The target is a DUF3090 family protein from Chloroflexota.

Target sequence: MNNYYVRNIENIECVSIGSPGNRTFFLSLTNFNKVQEETRNESKIKIWLEKEQLVSLYLLLKSPEETQDKIEDNFIENFGVFNLEVKGTDFSLDSDSKTCKLIFLSEEINEENILIKIYIYLDKLQAENLGDKIIKVCESGRKKCPLCHLPKNLDGTCDGSPCFKKNGHINLN

Starting minibinder: PEPVEFELEVIAKRQDGRLLFEHSLRRRARVDVIPELVEAVIRIFTSDDPDIRVFIYVEPLEEREQ

Computed backbone of the complex, before any changes:
Amino acid sequence: MNNYYVRNIENIECVSIGSPGNRTFFLSLTNFNKVQEETRNESKIKIWLEKEQLVSLYLLLKSPEETQDKIEDNFIENFGVFNLEVKGTDFSLDSDSKTCKLIFLSEEINEENILIKIYIYLDKLQAENLGDKIIKVCESGRKKCPLCHLPKNLDGTCDGSPCFKKNGHINLN
Amino acid sequence: PEPVEFELEVIAKRQDGRLLFEHSLRRRARVDVIPELVEAVIRIFTSDDPDIRVFIYVEPLEEREQ
């Protein structure tokens, strides 16, 4: 199992790809572990997650369980710049009064048997902001019809059918 | 406002009864955070498919230490 540590992260985003109903999601971490006077580097992690995993992550970020033990920051400079693309399989969050340590268990995207563990150190504001980004991205699927409350497709139908509340009843589709 | 311990269970199913998601957690949070969590879960699951049935159970827990 390979362990990677992320400190001093500048950018963490939640990204969706695809059309509503068939979206895929990943977290994008960039520009972390800078050394000396670096203002930017090529560090990059992409963690693919299912929508359901993002719901669980959101819940952890918004209700962090405070550990009795002080979160130890594994000191060692982790030789900084690395690029990973992984599929997240599990995660956990440890918090104290200052720090949230988010831990992903994952597999390399191209080879299922390569296990990768990623430790991400966030302050409380960054953890809260990540939670806000997750909900914003996940809830941005199809908009609801103001009349029938079904999701409105780009073609104007309400989930594939003409809006049944707009013209009285009885539409076959 | 003092944080409370609570149990939150989320179950999402399709209309045909197929289980899509089931997650239970026990956490301590301020009372005003709990409605935000519930609303967010509902918005997230219904954003792609409004026919998903979401069941959310919230139980405040009393301290039981003896």
């Amino acid at each position: 199992m390979n362990n990677y540590y992320v400190r001093n992260i500048e950018n963490i985003e939640c990204v969706s790809i695809g059309s509503p109903g068939n979206r895929t999601f990943f977290l994008s971490l960039t520009n972390f572990n800078k050394v000396q006077e670096e203002t930017r580097n090529e560090s990059k992690i992409k963690i693919w997650l299912e929508k359901e995993q993002l719901v669980s992550l959101y819940l952890l970020l918004k209700s962090p369980e405070e550990t009795q033990d002080k979160i130890e920051d594994n000191f060692i400079e982790n030789f900084g710049v690395f690029n990973l693309e992984v599929k997240g399989t599990d995660f956990s969050l440890d918090s104290d009064s200052k720090t949230c340590k988010l831990i992903f268990l994952s597999e390399e995207i191209n080879e299922e048997n390569i296990l990768i563990k990623i430790y991400i150190y966030l302050d409380k504001l960054q953890a809260e902001n990540l939670g806000d980004k997750i909900i914003k991205v996940c809830e941005s699927g199809r908009k609801k019809c103001p009349l029938c409350h079904l999701p409105k497709n780009l073609d104007g139908t309400c989930d594939g059918s003409p809006c049944f509340k707009k013209n009285g009843h009885i539409n076959l589709n | 406002p003092e944080p409370v311990e609570f149990e939150l269970e989320v179950i999402a199913k399709r209309q045909d009864g197929r289980l899509l998601f089931e997650h239970s957690l026990r956490r301590r949070a301020r009372v005003d955070v709990i409605p935000e969590l519930v609303e967010a879960v509902i918005r997230i699951f219904t954003s792609d498919d409004p026919d998903i049935r979401v069941f959310i159970y919230v139980e405040p827990l009393e301290e039981r230490e003896q």

The structures and binding effects described here may look convincing, but all were computed rather than measured.

The first variant changed binder phenylalanine 21 to glutamate, isoleucine 44 to lysine and phenylalanine 45 to glutamate, and predicted binding was reduced. All three original side chains had rested against target Val55, and the variant could not be placed reliably. Surrounding that nonpolar spot with charges probably made it costly to bury. The starting design remained the template, the best design so far and the basis for further mutations.

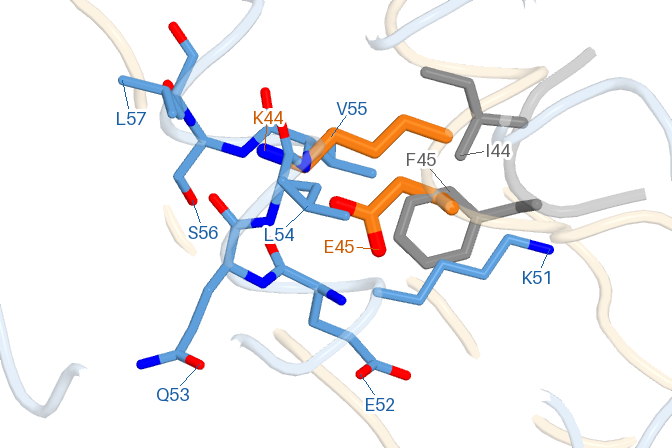
Isoleucine 44 to lysine and phenylalanine 45 to glutamate, overlaid on the earlier pose, with old side chains gray, new ones orange and target residues, including Lys51, Glu52 and Val55, blue. The close-ups each come from a single predicted structure, whose polar contacts are dashed; the description keeps to bonds found in a majority of the models.

Isoleucine 44 to alanine, on its own, was predicted to be beneficial. The isoleucine had touched target Lys51, Val55, Ile135 and Cys138, whereas alanine kept only the Cys138 contact and the backbone hydrogen bond to Lys51. Binder Ser47 also lost its hydrogen bond to that lysine. Lost contacts hardly explain a gain, but the branched side chain may have been crowded, and alanine suits a helix well. This became the template.

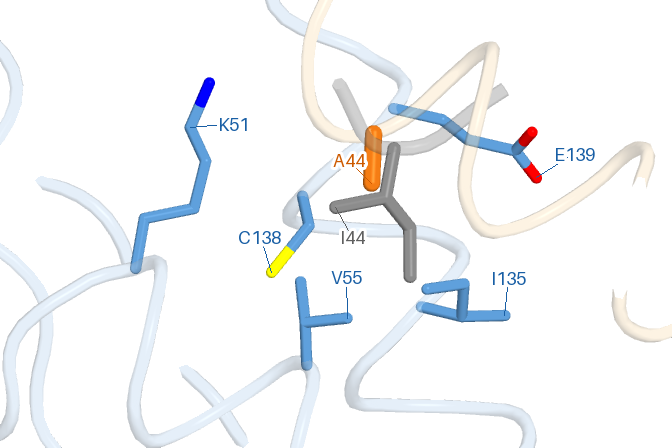
Isoleucine 44 to alanine, beside target Lys51, Val55, Ile135 and Cys138.

With phenylalanine 21 to alanine and arginine 27 to tyrosine, the modelled interface improved. Position 21 let go of target Glu52, while position 27 traded a salt bridge with target Glu65 for contact with Leu59 and Lys62 and a hydrogen bond to the Leu59 backbone. Binder Arg26 picked up target Ser63 and Glu65, perhaps compensating for the missing arginine. Neither mutation could be credited alone, and both were carried forward.

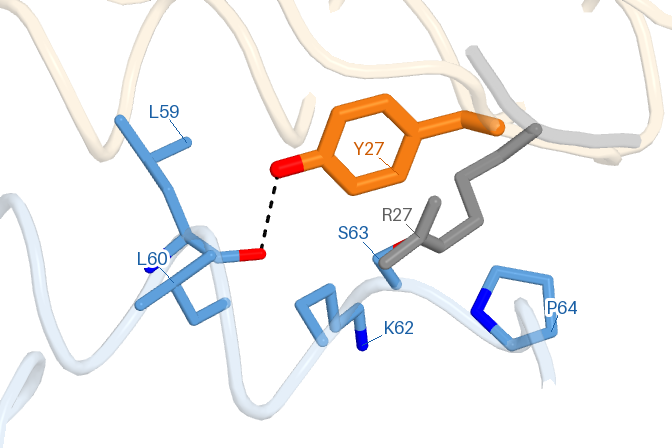
Arginine 27 to tyrosine near target Leu59, Lys62 and Ser63, with the old binder overlaid on the new pose.

Changing arginine 43 to alanine made predicted affinity much lower. From the binder's helix, the arginine had lain against target Glu139 and formed a salt bridge with it; alanine scarcely reached it. As a lone mutation, this was good evidence that the arginine mattered, most likely through that charge pair. The template kept Arg43.

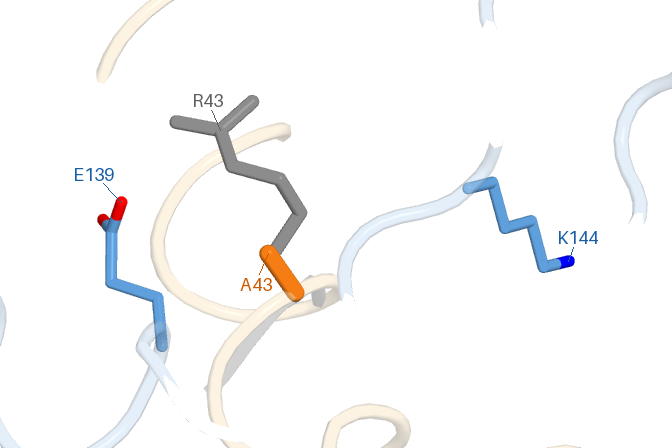
Arginine 43 to alanine, with target Glu139 and Lys144.

The next variant combined tyrosine 27 to arginine with phenylalanine 45 to tyrosine, and the modelled interaction got stronger. The restored arginine regained its salt bridge to target Glu65 and its hydrogen bond to the Ser63 backbone. Binder Tyr45 stayed on target Val55 and touched Lys51 in place of Glu52. Either the recovered charge pair or the new ring contact could have helped, and both mutations entered the template.

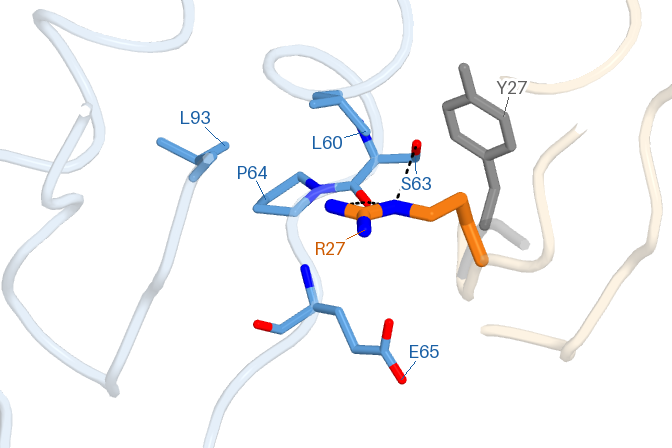
Tyrosine 27 to arginine near target Leu60, Ser63 and Glu65, with the old binder overlaid on the new pose.

Alanine 29 to proline together with alanine 40 to methionine was predicted to be deleterious. Position 29 only grazed target Ser63 either way. Methionine kept the contacts with target Tyr58 and Ile135 and added Glu139, but binder Arg27 and Ser47 each lost a hydrogen bond. Extra bulk may have nudged the helix, or proline may have distorted its strand. Neither was kept.

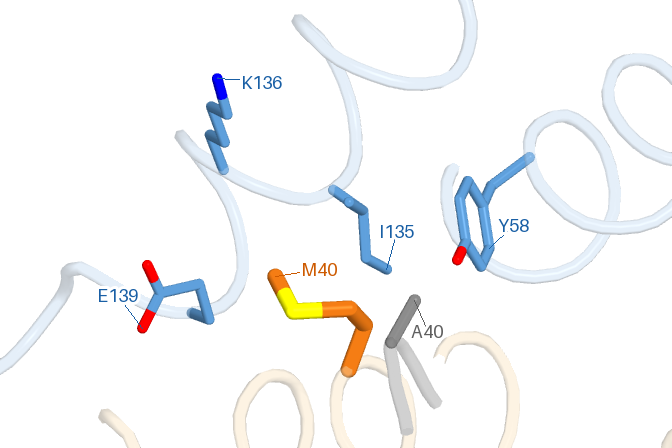
Alanine 40 to methionine, beside target Tyr58, Ile135 and Glu139.

When glutamate 22 to aspartate was paired with alanine 40 to phenylalanine, the modelled interface deteriorated sharply. The ring reached target Val55 and Cys138 as well as Tyr58 and Ile135. However, position 22 lost its backbone hydrogen bond to target Glu52, and binder Ala21 and His23 lost packing too. A large residue on the helix may have levered the second strand away, although the aspartate could share the blame. The template stood.

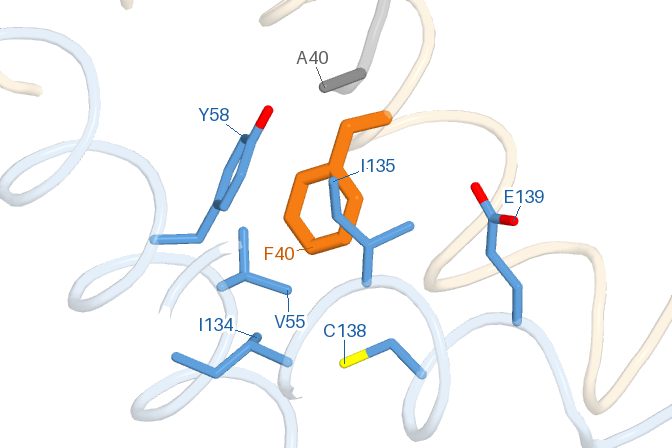
Alanine 40 to phenylalanine, among target Val55, Tyr58, Ile135 and Cys138.

Leucine 8 to glutamate plus alanine 40 to glycine greatly reduced predicted binding. The leucine had touched target Leu59 and the alanine target Tyr58 and Ile135, but the variant had no dependable bound arrangement. Plausibly, glutamate put charge against a nonpolar surface while glycine removed a useful methyl group and loosened the helix. Both were discarded.

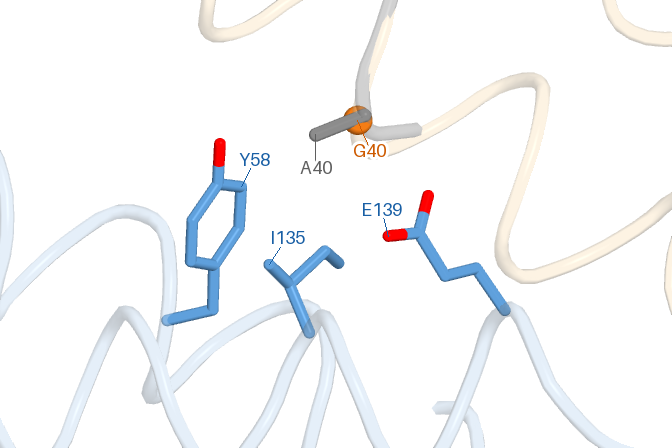
Alanine 40 to glycine, with target Tyr58, Ile135 and Glu139.

For leucine 8 to methionine, arginine 26 to histidine and arginine 27 to asparagine, predicted affinity was far lower. Neither Met8 nor His26 of the binder held a lasting contact. Asparagine still hydrogen-bonded to the backbone of target Ser63 but, being uncharged, could not form the salt bridge with Glu65. Removing two positive charges near that glutamate was a likely cause, and the template stayed as it was.

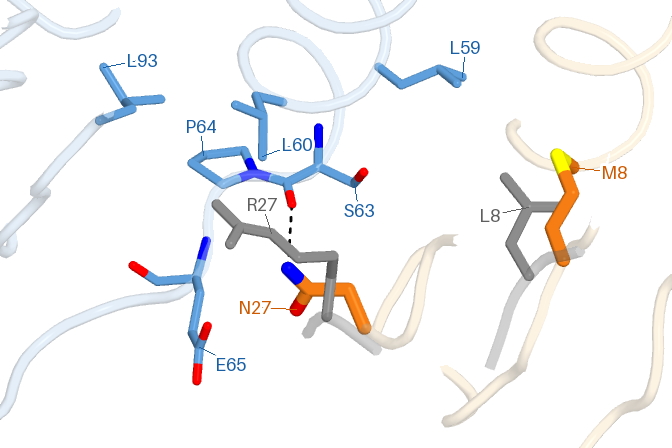
Arginine 27 to asparagine and leucine 8 to methionine, near target Leu59, Ser63 and Glu65.

A variant carrying leucine 25 to lysine, leucine 37 to tyrosine and proline 50 to arginine made the modelled interaction much weaker. Both leucines had covered target Leu59; the lysine instead met target Leu60, and the tyrosine held only Lys62. Binder His23 also lost packing and its hydrogen bond to target Ser56. The new loop arginine formed a salt bridge with target Asp159, apparently too little to offset uncovering the hydrophobic patch. None was retained.

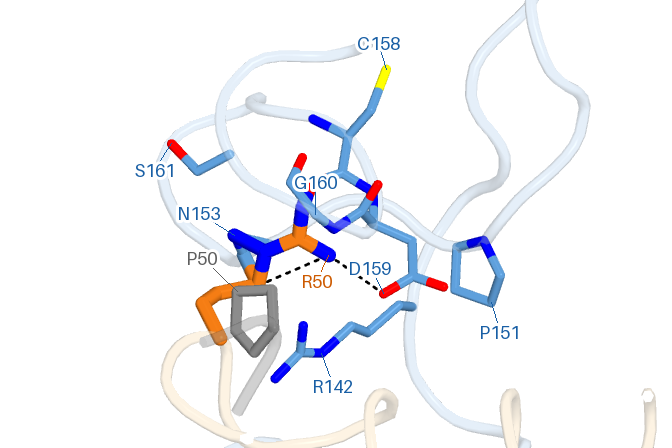
Proline 50 to arginine near target Asn153, Cys158 and Asp159, with the old binder overlaid on the new pose.

Glutamate 5 to arginine, proline 35 to arginine and serine 47 to alanine together improved predicted binding. Positions 5 and 35 had no persistent target contact before or after. Alanine stayed against target Glu139 but gave up the serine's hydrogen bonds to target Lys51, Cys138 and Arg142, so the contacts did not explain the gain. Better helix formation or a less negative overall charge might have contributed. All three joined the template.

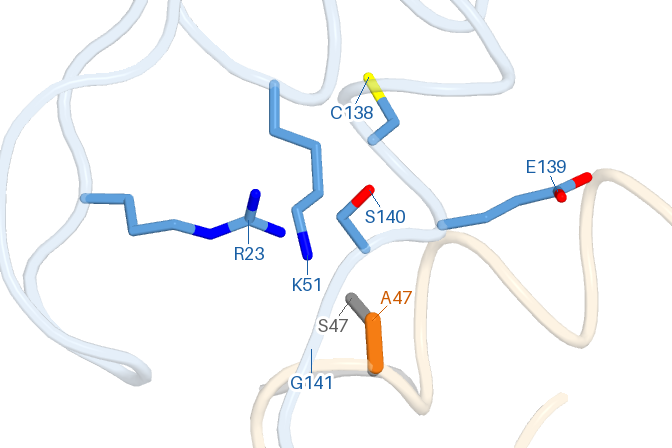
Serine 47 to alanine, beside target Lys51, Cys138 and Glu139.

Glutamate 2 to proline with glutamate 9 to glutamine was predicted to be neutral. These sites, in the opening loop and first strand, did not engage the target in either form. Binder Leu25 regained contact with target Leu59 without evident benefit, and the template was retained.

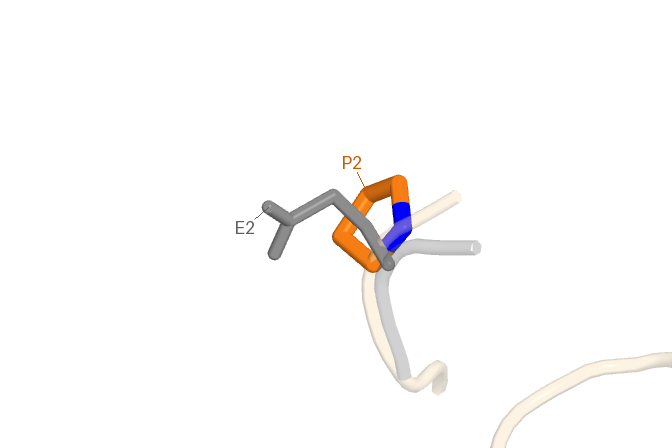
Glutamate 2 to proline, with no target residue near enough to draw.

After leucine 20 to alanine, alanine 44 to proline and proline 50 to glutamate, the modelled interface deteriorated. Positions 20 and 50 made little or no contact either way. Proline at 44 touched target Lys51, Val55, Ile135 and Cys138, much as the original isoleucine had. That fitted the idea of a cramped site, though proline could also have strained the helix, and the other mutations could not be excluded. The variant was dropped.

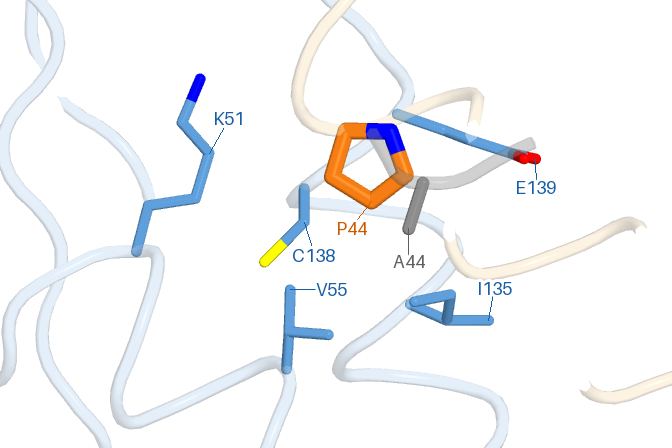
Alanine 44 to proline, among target Lys51, Val55, Ile135 and Cys138.

Proline 3 to lysine and arginine 35 to isoleucine left predicted binding essentially unchanged. Neither the loop site nor the helix site held on to the target, before or after, which suggested that arginine was not specifically needed at 35. The template did not change.

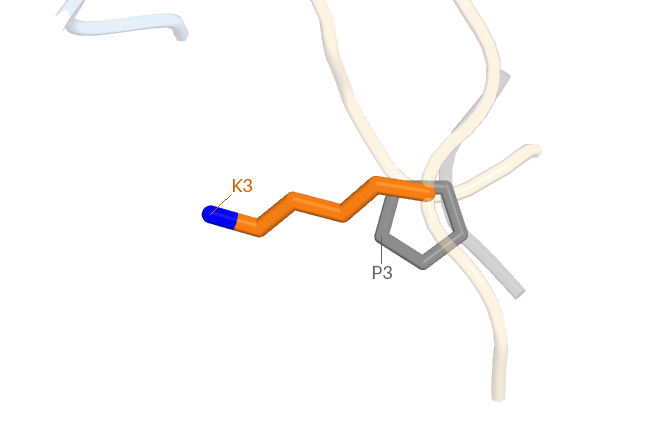
Proline 3 to lysine, with no target residue within drawing range.

With leucine 8 to methionine and histidine 23 to asparagine, predicted affinity was lower. The histidine had spread across target Glu52, Val55, Ser56 and Leu59 while hydrogen-bonding to Ser56. Asparagine preserved only the hydrogen bond, and neighbouring binder Glu22 lost its backbone bond to target Glu52. Methionine and other binder residues gained packing against target Leu59, but seemingly could not replace the ring. Neither mutation was adopted.

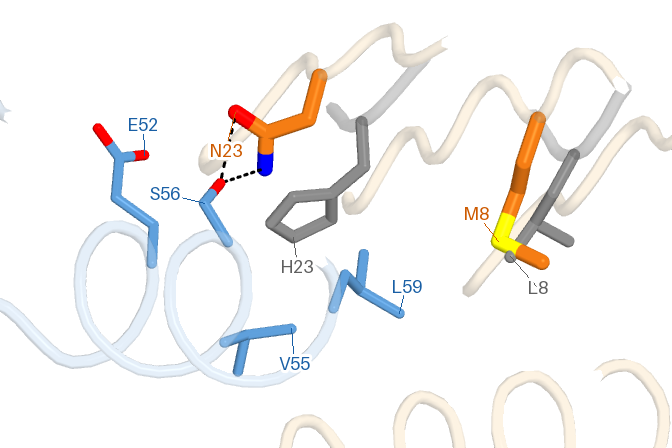
Histidine 23 to asparagine and leucine 8 to methionine, with target Glu52, Val55, Ser56 and Leu59.

The combination of leucine 20 to histidine, arginine 43 to tryptophan and aspartate 48 to leucine weakened the modelled interaction. Position 20 remained marginal. Tryptophan lay against target Glu139 and Leu154 without the old salt bridge, while leucine forfeited the aspartate's salt bridges to target Arg23 and Lys51 and its hydrogen bond to the Gly21 backbone. Nonpolar contact appeared a poor substitute for charge pairing here, and the template was kept.

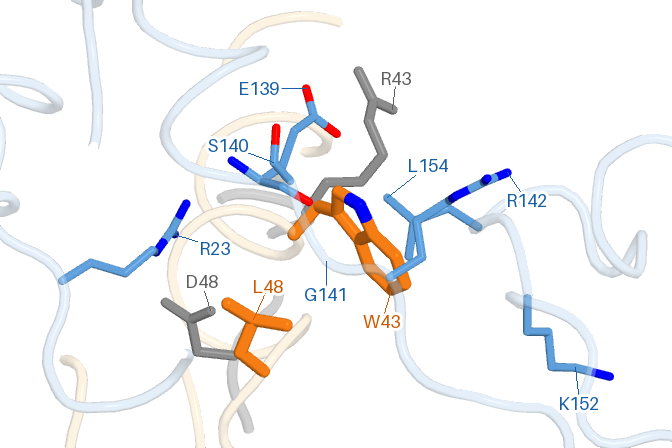
Aspartate 48 to leucine and arginine 43 to tryptophan, near target Arg23, Glu139, Ser140 and Leu154.

Valine 54 to isoleucine was predicted to be neutral. This conservative mutation lay in the binder's third strand, where neither side chain made sustained contact with the target, and it was not carried forward.

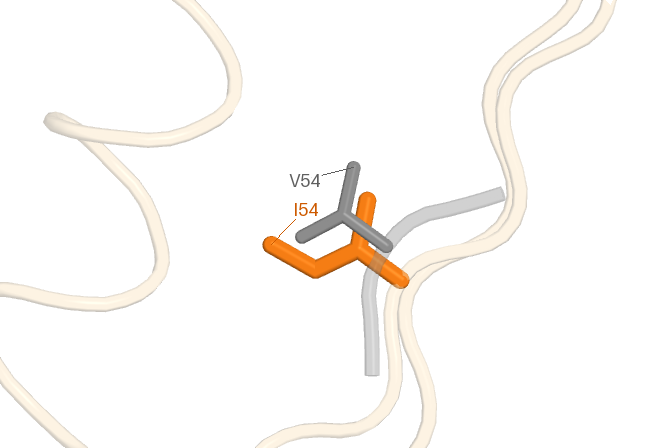
Valine 54 to isoleucine, with no target residue close enough to show.

The best design overall carried glutamate 5 to arginine, phenylalanine 21 to alanine, proline 35 to arginine, isoleucine 44 to alanine, phenylalanine 45 to tyrosine and serine 47 to alanine. Its predicted binding was greatly improved over the start, and its interface was modelled with confidence.

Final sequence: PEPVRFELEVIAKRQDGRLLAEHSLRRRARVDVIRELVEAVIRAYTADDPDIRVFIYVEPLEEREQ

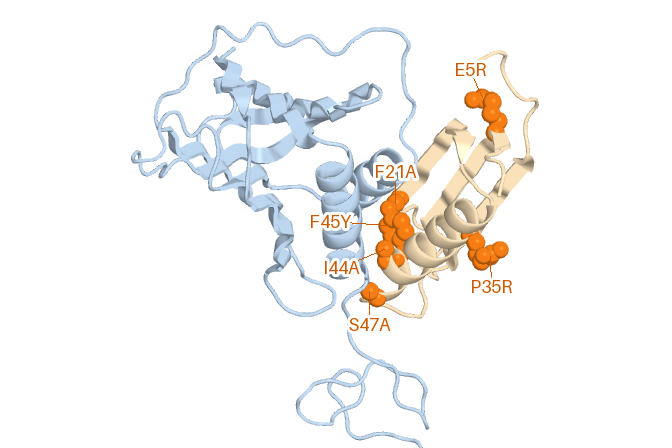
The whole final complex, with the target pale blue, the binder pale orange and side chains that differ from the start as orange spheres.

The predictions favored a binder that covered the target's Val55, Tyr58, Leu59 and Ile135 and matched the charges around them. On the binder, that meant leucine at 37, an aromatic ring at 45, and histidine at 23 for both packing and hydrogen bonding. They also favored small, helix-friendly alanines at 40 and 44, with alanine accommodated at 21 and 47. At the rim, the preferred pairs were binder Arg43 with target Glu139, binder Arg27 with target Glu65, and binder Asp48 with target Arg23 and Lys51. Of these preferences, only Arg43 and Ala44 were isolated by single mutations.

The predictions went against variants that put charge on the hydrophobic patch, placed bulk or glycine at 40, or put proline at 44. Giving up a rim salt bridge was usually unfavorable too, except in the variant with tyrosine at 27, where a neighbouring arginine may have filled in.